The target is a bacterial DUF309 domain-containing protein.

Target sequence: MTKNKTEEDYLLDGIDLFNSRKFYAAHDSWEYLWTEYPLKDSLFIQGLIQLSVAYFHITNLNLTGSKNLFNKSLPKLKKFPSSHRNINVEEIIILAEKSLNKVIDIDKVNQFDWSLVPQIKLKK

Starting minibinder: NKEERKRIHKEILRILRILLDYIERVSEKIAAAGGEGGVSEEEIELKKRTRKVFNALFEVVIKLFL

Backbone model:
Amino acid sequence: MTKNKTEEDYLLDGIDLFNSRKFYAAHDSWEYLWTEYPLKDSLFIQGLIQLSVAYFHITNLNLTGSKNLFNKSLPKLKKFPSSHRNINVEEIIILAEKSLNKVIDIDKVNQFDWSLVPQIKLKK
Amino acid sequence: NKEERKRIHKEILRILRILLDYIERVSEKIAAAGGEGGVSEEEIELKKRTRKVFNALFEVVIKLFL
């Protein structure tokens, strides 16, 4: 049964999926948000999509794709305040930069440090 | 032709969901059987080929739409 989901529902569902390390599903939820809703901050949502795809590439044995997507995501996220949509964007950026640096330094995906993946937290 | 581009993007995402659903169903069969020996060789090969198609099509999404 299909619920009537709002713009915020797609954002929050993507956050829950990202935090559960279901990175393809997170990007899918945020792509729907990005394509179906008129967004003033579409660049931010695009940055989140690209971030999730960067981590998906690690799980899919594609370090080159991961590097490319981190490099696309980070400049977009950096255009926004440290708290945007009640998300701690600064923390995401710090950990994403550490993740990118690790991806550059390793040859195999099993060398990646999964503690470097941010937990996307909502501020009150 | 912005509307046509958006329509194509959505259709590709729909196809990707179908491919991923199939890959996951076969993976669940393998896990339930305790390994690849509980599933036909043809099904294992089709899963591998399907994942290659999924990866290639997702690269199209990344390069053209993201």
């Amino acid at each position: 049964m299909t619920k009537n989901k709002t713009e915020e529902d797609y954002l929050l569902d993507g956050i829950d999926l990202f935090n559960s390390r279901k990175f393809y599903a997170a990007h899918d939820s945020w792509e729907y948000l990005w394509t179906e809703y008129p967004l003033k901050d579409s660049l931010f949502i695009q940055g989140l999509i690209q971030l999730s795809v960067a981590y998906f590439h690690i799980t899919n044995l594609n370090l080159t794709g991961s590097k490319n997507l981190f490099n696309k995501s980070l400049p977009k996220l950096k255009k926004f305040p440290s708290s945007h949509r009640n998300i701690n964007v600064e923390e995401i950026i710090i950990l994403a930069e550490k993740s990118l640096n690790k991806v550059i330094d390793i040859d195999k995906v099993n060398q990646f440090d999964w503690s470097l993946v941010p937990q996307i937290k909502l501020k009150k | 032709n912005k509307e046509e581009r958006k329509r194509i993007h959505k259709e590709i995402l729909r196809i990707l969901r179908i491919l991923l659903d199939y890959i996951e169903r076969v993976s669940e069969k393998i896990a339930a059987a305790g390994g690849e020996g509980g599933v036909s060789e043809e099904e294992i090969e089709l899963k591998k080929r399907t994942r290659k198609v999924f990866n290639a099509l997702f690269e199209v999404v990344i390069k053209l739409f993201l």

Every structure and every change in binding described here is a computed prediction, not a measurement.

How does I62M with F65I look for binding?

Prediction: Poor; computed binding deteriorates. In the parent, the best design so far, Ile62 on the second helix rests against the target's Val53 and Leu69, while Phe65 only grazes its Trp34. A flexible methionine may fill that hydrophobic spot less well than isoleucine, but the variant cannot be placed reliably on the target, and either replacement could be responsible.

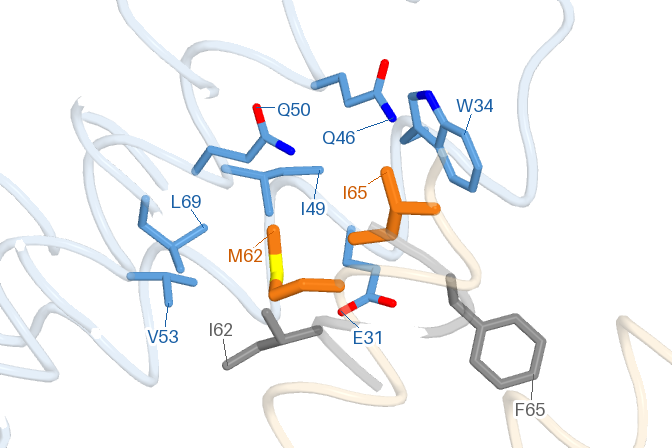
I62M and F65I near the target's Trp34, Val53 and Leu69, with old side chains gray, new ones orange and target residues blue. These views use one predicted model apiece and draw its polar contacts as dashes; the text counts only contacts that most of the models share.

Would L16I with F58V likely compromise the binder's hold on the target?

Prediction: Yes, the hold probably weakens. The binder's Phe58 nestles among the target's Tyr24, His27, Val53 and Phe56, whereas Leu16, on the first helix, hardly reaches Tyr24. Valine offers much less surface to that largely aromatic patch, a plausible cost, though the two replacements are not separated and no dependable model of the complex emerges.

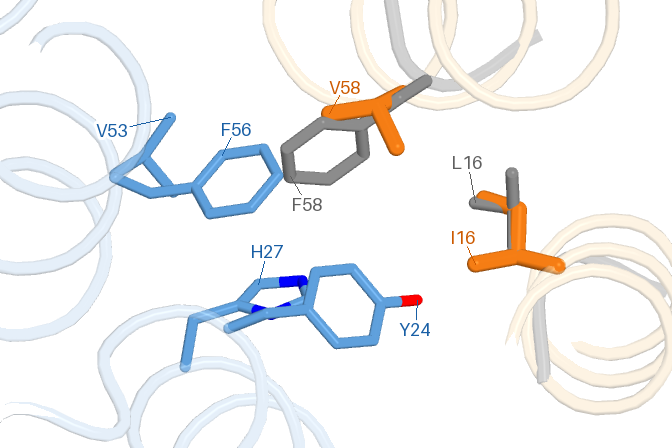
L16I and F58V, laid onto the parent's pose, with the target's Tyr24, His27, Val53 and Phe56.

Is the R17E variant worth synthesizing if my goal is tighter binding?

Prediction: No, it probably binds worse. Arg17, on the binder's first helix, forms a salt bridge with the target's Asp28. The variant's position is uncertain, but glutamate would remove that pairing and set one negative charge near another.

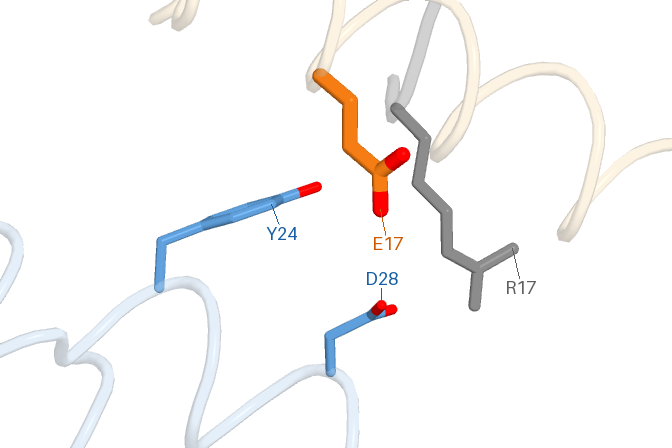
R17E beside the target's Tyr24 and Asp28.

How does L16F with F65V look for binding?

Prediction: Poor; modelled binding declines. Both binder positions lie at the fringe of the interface, Leu16 brushing the target's Tyr24 and Phe65 its Trp34. One side chain grows and the other shrinks, and the complex is no longer modelled convincingly. Such light contacts do not explain the loss.

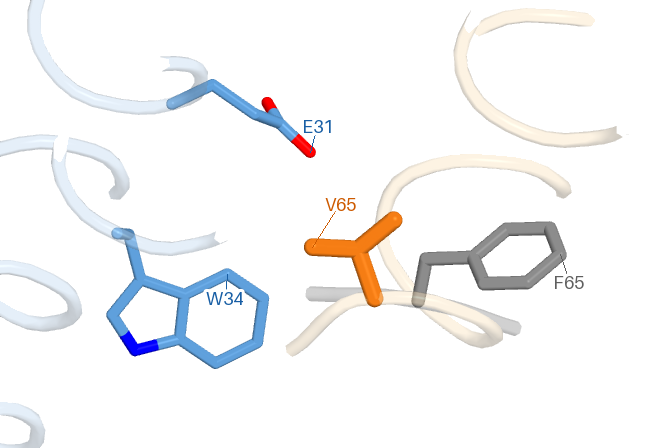
F65V near the target's Glu31 and Trp34.

Would L66I likely loosen the binder's grip?

Prediction: Yes, it likely would. Leu66, the binder's last residue, lies against the target's Trp34 and Ile49, and its backbone hydrogen-bonds to Gln46 and Gln50. Isoleucine is just as large but branches closer to the backbone, which may disturb this fit. The variant yields no trustworthy arrangement in which to check.

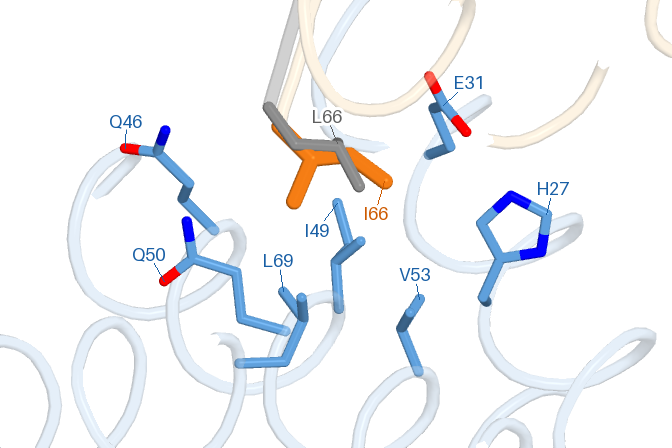
L66I among the target's Gln46, Ile49 and Gln50.

Is the variant with H9W and F65V worth making for tighter binding?

Prediction: No, weaker binding is expected. His9, on the binder's first helix, hydrogen-bonds to the target's Glu31, and a bulky tryptophan may be unable to reproduce that bond. Valine also removes the ring that skims the target's Trp34. With the binding geometry unresolved, neither replacement can be singled out.

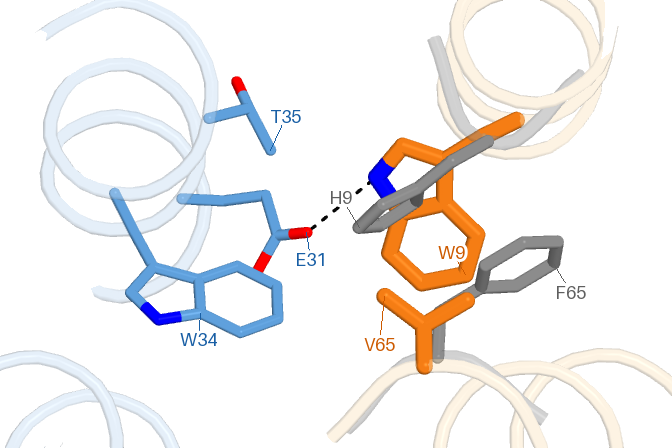
H9W and F65V with the target's Glu31, Trp34 and Thr35.

How does F58M look for binding?

Prediction: Poor; computed binding worsens. Methionine keeps binder position 58 hydrophobic but gives up the flat ring that meets the target's Tyr24, His27, Val53 and Phe56. The variant finds no clear seat on the target. Since this replacement comes alone, it suggests that shape matters here as well as hydrophobicity.

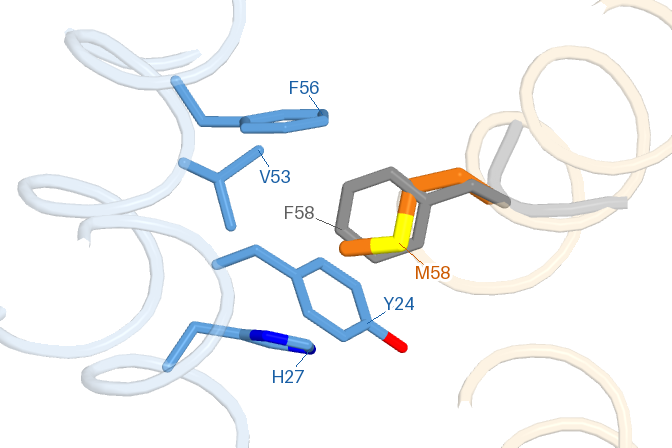
F58M, laid onto the parent's pose, with the target's Tyr24, His27, Val53 and Phe56.

Would H9F with E59A likely compromise the hold?

Prediction: Yes, probably. Phenylalanine has no polar group to continue the hydrogen bond from the binder's His9 to the target's Glu31. Alanine trims away Glu59, a second-helix residue in faint contact with the target's His57 and Asn62. The lost bond is a reasonable suspect, but the edits come together and the resulting complex is uncertain.

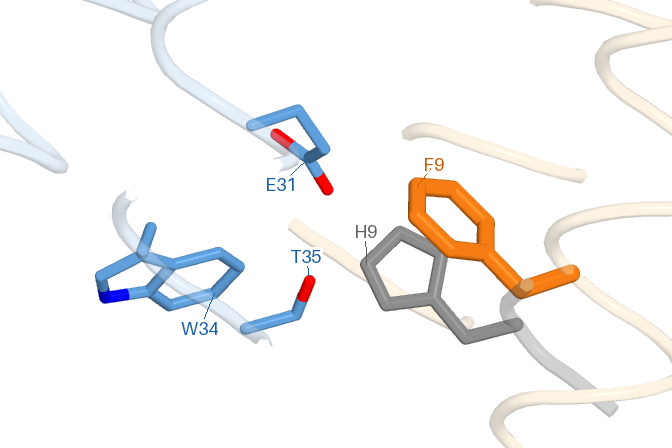
H9F near the target's Glu31, Trp34 and Thr35.

Is the E59D variant worth synthesizing for a tighter complex?

Prediction: No, it probably binds less well. Aspartate keeps the charge of the binder's Glu59, which scarcely meets the target's His57 and Asn62, so the contacts say little about why the variant cannot be positioned reliably. Aspartate is generally less favorable in a helix, which may contribute.

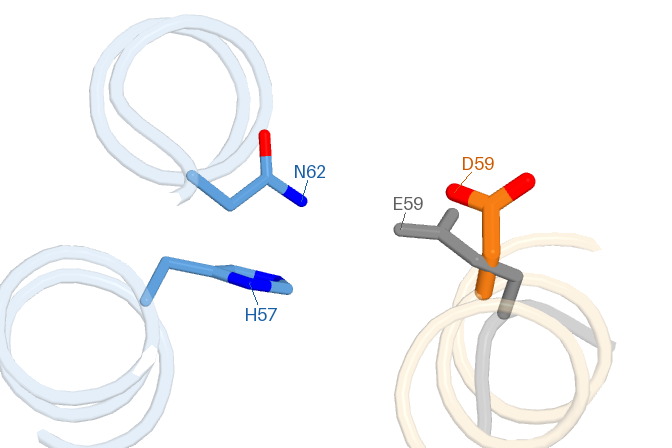
E59D beside the target's His57 and Asn62.

How does L13R with L66I look for binding?

Prediction: Promising; computed binding improves. Leu13, on the binder's first helix, simply leans on the target's Glu31. Arginine keeps that contact and adds a salt bridge to the target's Asp28 and a hydrogen bond to its backbone. The binder's Ile66 retains the backbone bond to Gln46 and now touches Glu31, giving up Trp34, Ile49 and Gln50.

Because L66I alone fares worse, the gain points to L13R, probably because a positive charge suits this acidic patch. Both replacements are carried into the new parent.

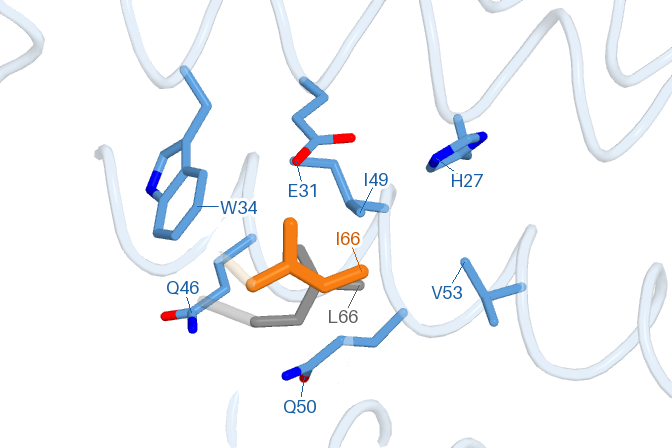
L66I with the target's Glu31, Trp34, Gln46, Ile49 and Gln50.

Would R17T with F54W likely compromise the hold?

Prediction: Yes, a severe weakening is expected. In this parent, Arg17 lies along the target's Tyr24, and Phe54, on the second helix, meets both Tyr24 and Phe56. Threonine may be too short to reach and tryptophan too large to fit, but no credible complex is available to distinguish these possibilities.

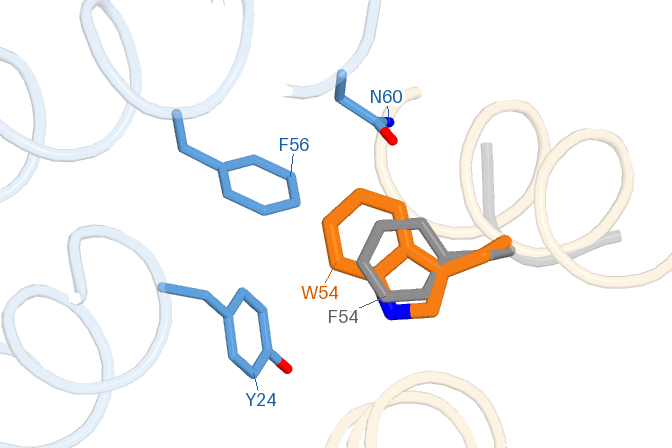
F54W beside the target's Tyr24, Phe56 and Asn60.

Is the variant with F58A and I66M worth making if I want tighter binding?

Prediction: No, it probably binds far worse. The binder's Phe58 now touches the target's His57 as well as Tyr24, His27, Val53 and Phe56, and alanine would leave most of that space empty. Methionine also alters the terminal residue lying against the target's Glu31. The cavity seems the likelier cause, although the variant's placement is unresolved and both may contribute.

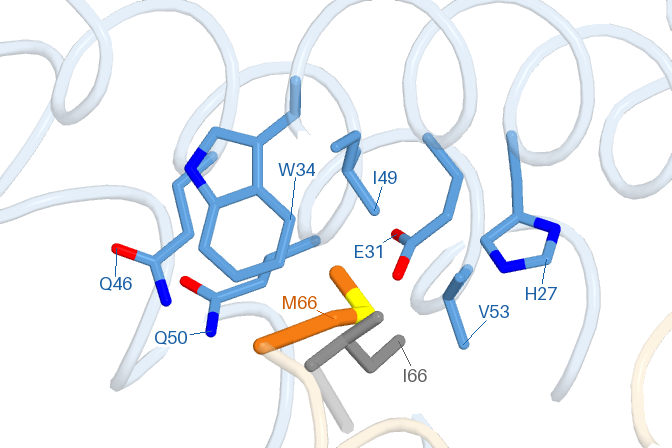
I66M with the target's Glu31, Gln46, Ile49 and Gln50.

How does F58V with V61R look for binding?

Prediction: Unremarkable, with modelled binding about unchanged. Of the target residues around Phe58, valine keeps only His57. Meanwhile binder position 61, which had hardly touched the target's Glu31, gains a salt bridge to it and a hydrogen bond to His27.

Elsewhere, the binder's Arg51 and Asn55 gain contacts with the target's loop around Asn60 and Asn62, while Arg13 loses its bond to the Asp28 backbone and its packing against Glu31. The new polar contacts may offset the missing ring. The parent stays as it is.

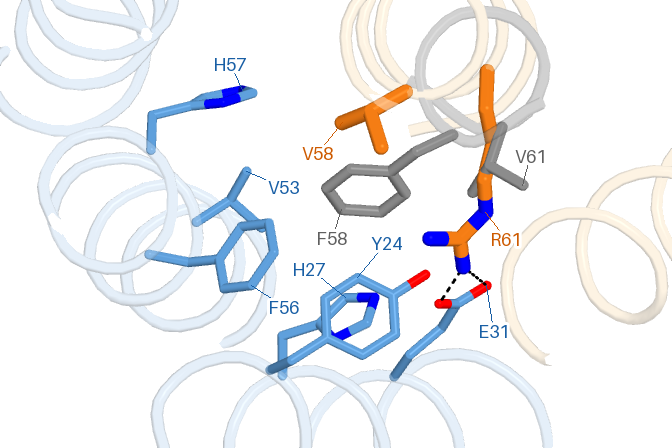
F58V and V61R with the target's Tyr24, His27, Glu31, Phe56 and His57.

Would L16F with L20A likely weaken the hold?

Prediction: Yes, and probably by a lot. Leu20, on the binder's first helix, joins Phe54 in covering the target's Tyr24 and Phe56. Alanine would expose part of that surface, and a ring at the marginal position 16 evidently does not rescue the variant. Without a reliable complex, the share due to each is unknown.

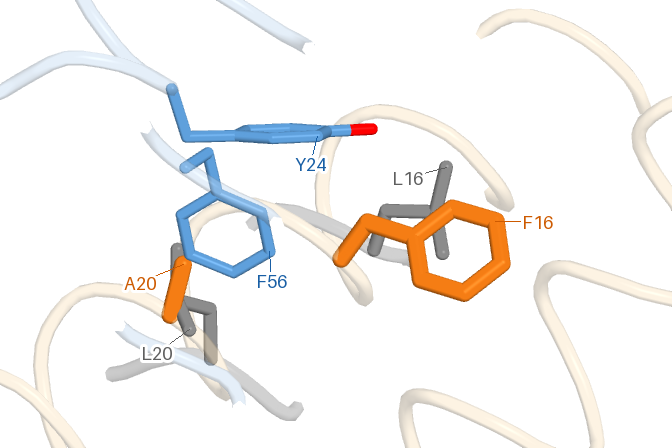
L20A and L16F beside the target's Tyr24 and Phe56.

Is the variant with L16F and R17E worth synthesizing for tighter binding?

Prediction: No, much weaker binding is expected. The binder's Arg17 rests on the target's Tyr24, which Leu16 only skims, and the variant has no well-defined position. Glutamate would again bring negative charge toward the target's Asp28, consistent with R17E alone. Every variant containing L16F also fares worse, though it is never tested by itself.

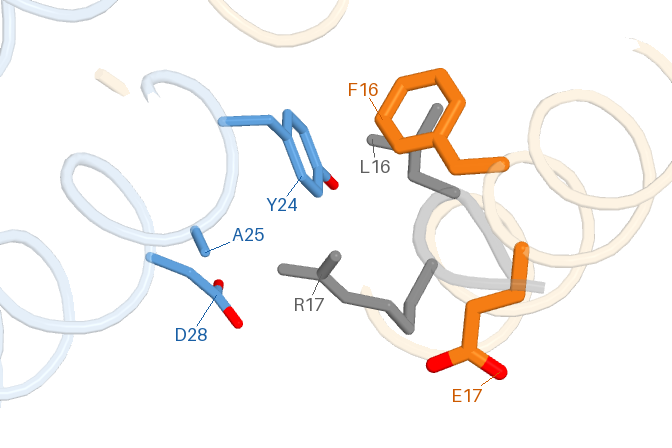
R17E and L16F near the target's Tyr24, Ala25 and Asp28.

How does K6M with F54I look for binding?

Prediction: Very poor; computed binding drops sharply. Methionine cannot keep the salt bridge between Lys6, early in the binder's first helix, and the target's Glu36. Isoleucine removes the ring that Phe54 presents to the target's Tyr24 and Phe56. Either loss could explain why no convincing complex is obtained.

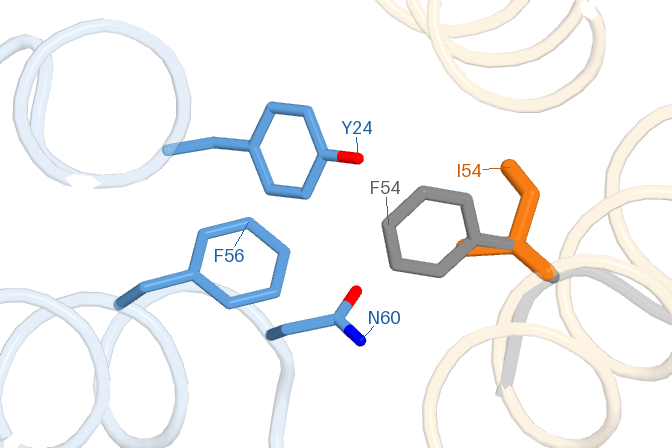
F54I, laid onto the parent's pose, with the target's Tyr24, Phe56 and Asn60.

Would R13V with F54Q likely compromise the hold?

Prediction: Yes, likely by a wide margin. Valine can form neither the salt bridge nor the hydrogen bond that the binder's Arg13 makes with the target's Asp28. Glutamine puts a polar group where Phe54 meets the rings of Tyr24 and Phe56. Both changes look chemically unfavorable, and the variant cannot be placed with any certainty.

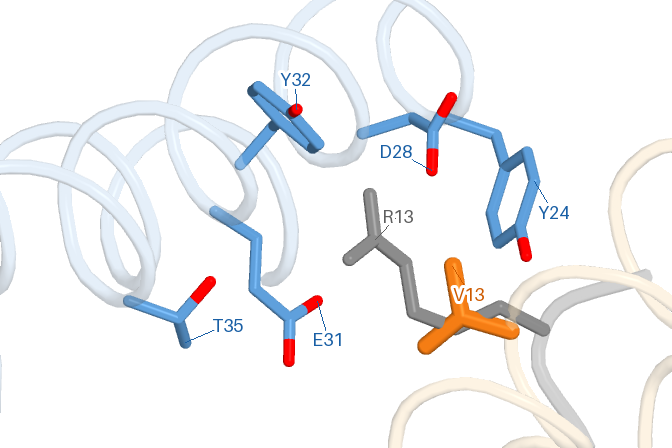
R13V near the target's Tyr24, Asp28 and Glu31.

Is the H9K variant worth synthesizing if my goal is tighter binding?

Prediction: Yes, it probably binds far more tightly. The binder's His9 touches and hydrogen-bonds to the target's Glu31, and lysine turns this into a salt bridge. One helical turn away, Arg13 gains hydrogen bonds to the target's Tyr24 and His27 and settles against His27. It gives up its bond to the Asp28 backbone, and both it and Ile66 stop packing against Glu31.

A full positive charge probably suits Glu31 better than histidine or the aromatic rings tried earlier, and the rearranged Arg13 may add to the gain. H9K joins the parent.

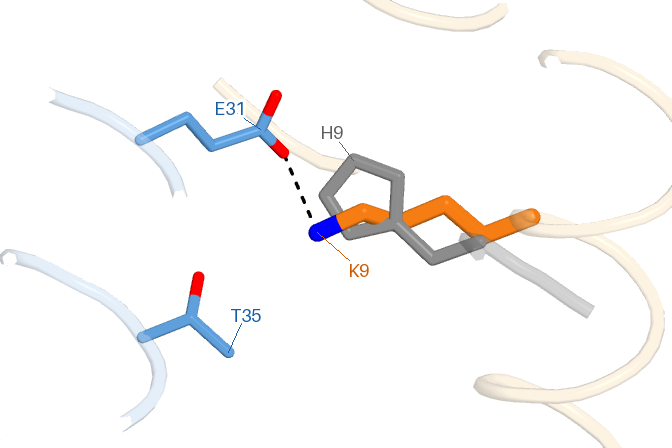
H9K beside the target's Glu31 and Thr35.

How does K6R with E28A look for binding?

Prediction: Promising; modelled binding improves. In this parent, neither Lys6 nor the binder's own Glu28 makes lasting contact with the target, and neither does its replacement, so contacts do not explain the gain. Alanine favors helices, and removing a negative charge might help near an acidic surface, but these are conjectures. Both replacements are kept.

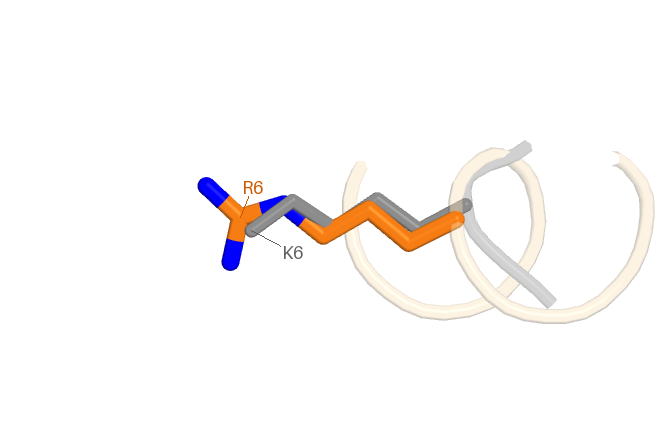
K6R, with no target residue close enough to be drawn.

The best design overall carries K6R, H9K, L13R, E28A and L66I. It is predicted to bind far better than the starting design, with a confidently modelled interface.

Final minibinder: NKEERRRIKKEIRRILRILLDYIERVSAKIAAAGGEGGVSEEEIELKKRTRKVFNALFEVVIKLFI

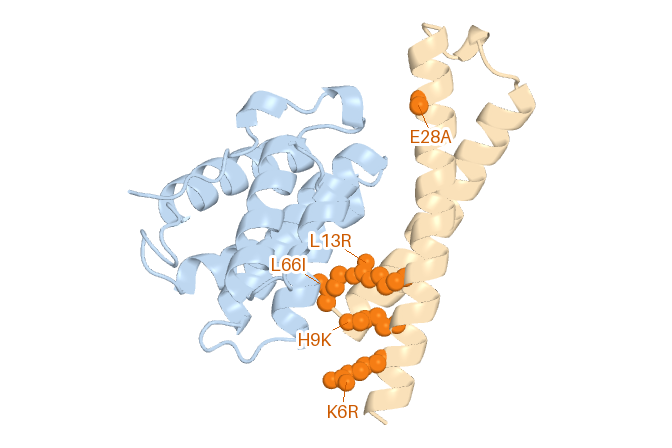
The final complex, with the target pale blue, the binder pale orange and side chains that differ from the start as orange spheres.

What does this target want from a binder? The predictions favor long, positively charged side chains facing its Asp28 and Glu31. In the final design, Lys9 pairs with Glu31, while Arg13 bridges both acids and hydrogen-bonds to Tyr24 and His27.

Beside them, the predictions favor hydrophobic cover for the target's Tyr24 and Phe56, supplied by the binder's Leu20, Phe54 and Phe58, with Phe58 also reaching His27, Val53 and His57. Toward the binder's end, Ile62 meets the target's Leu69, and Ile66 touches Ile49 while its backbone bonds to Gln46, although isoleucine is not shown to be better than leucine there. The binder's polar Arg51 and Asn55 hydrogen-bond to the target's Asn60.

The predictions discourage negative charge at binder position 17 and giving up the ring at 58, a loss tolerated only alongside V61R. On the weaker evidence of paired replacements, they also discourage large hydrophobic rings at 9, a small side chain at 20 and replacing Phe54. Even conservative changes at the edge, such as E59D, can carry a predicted cost.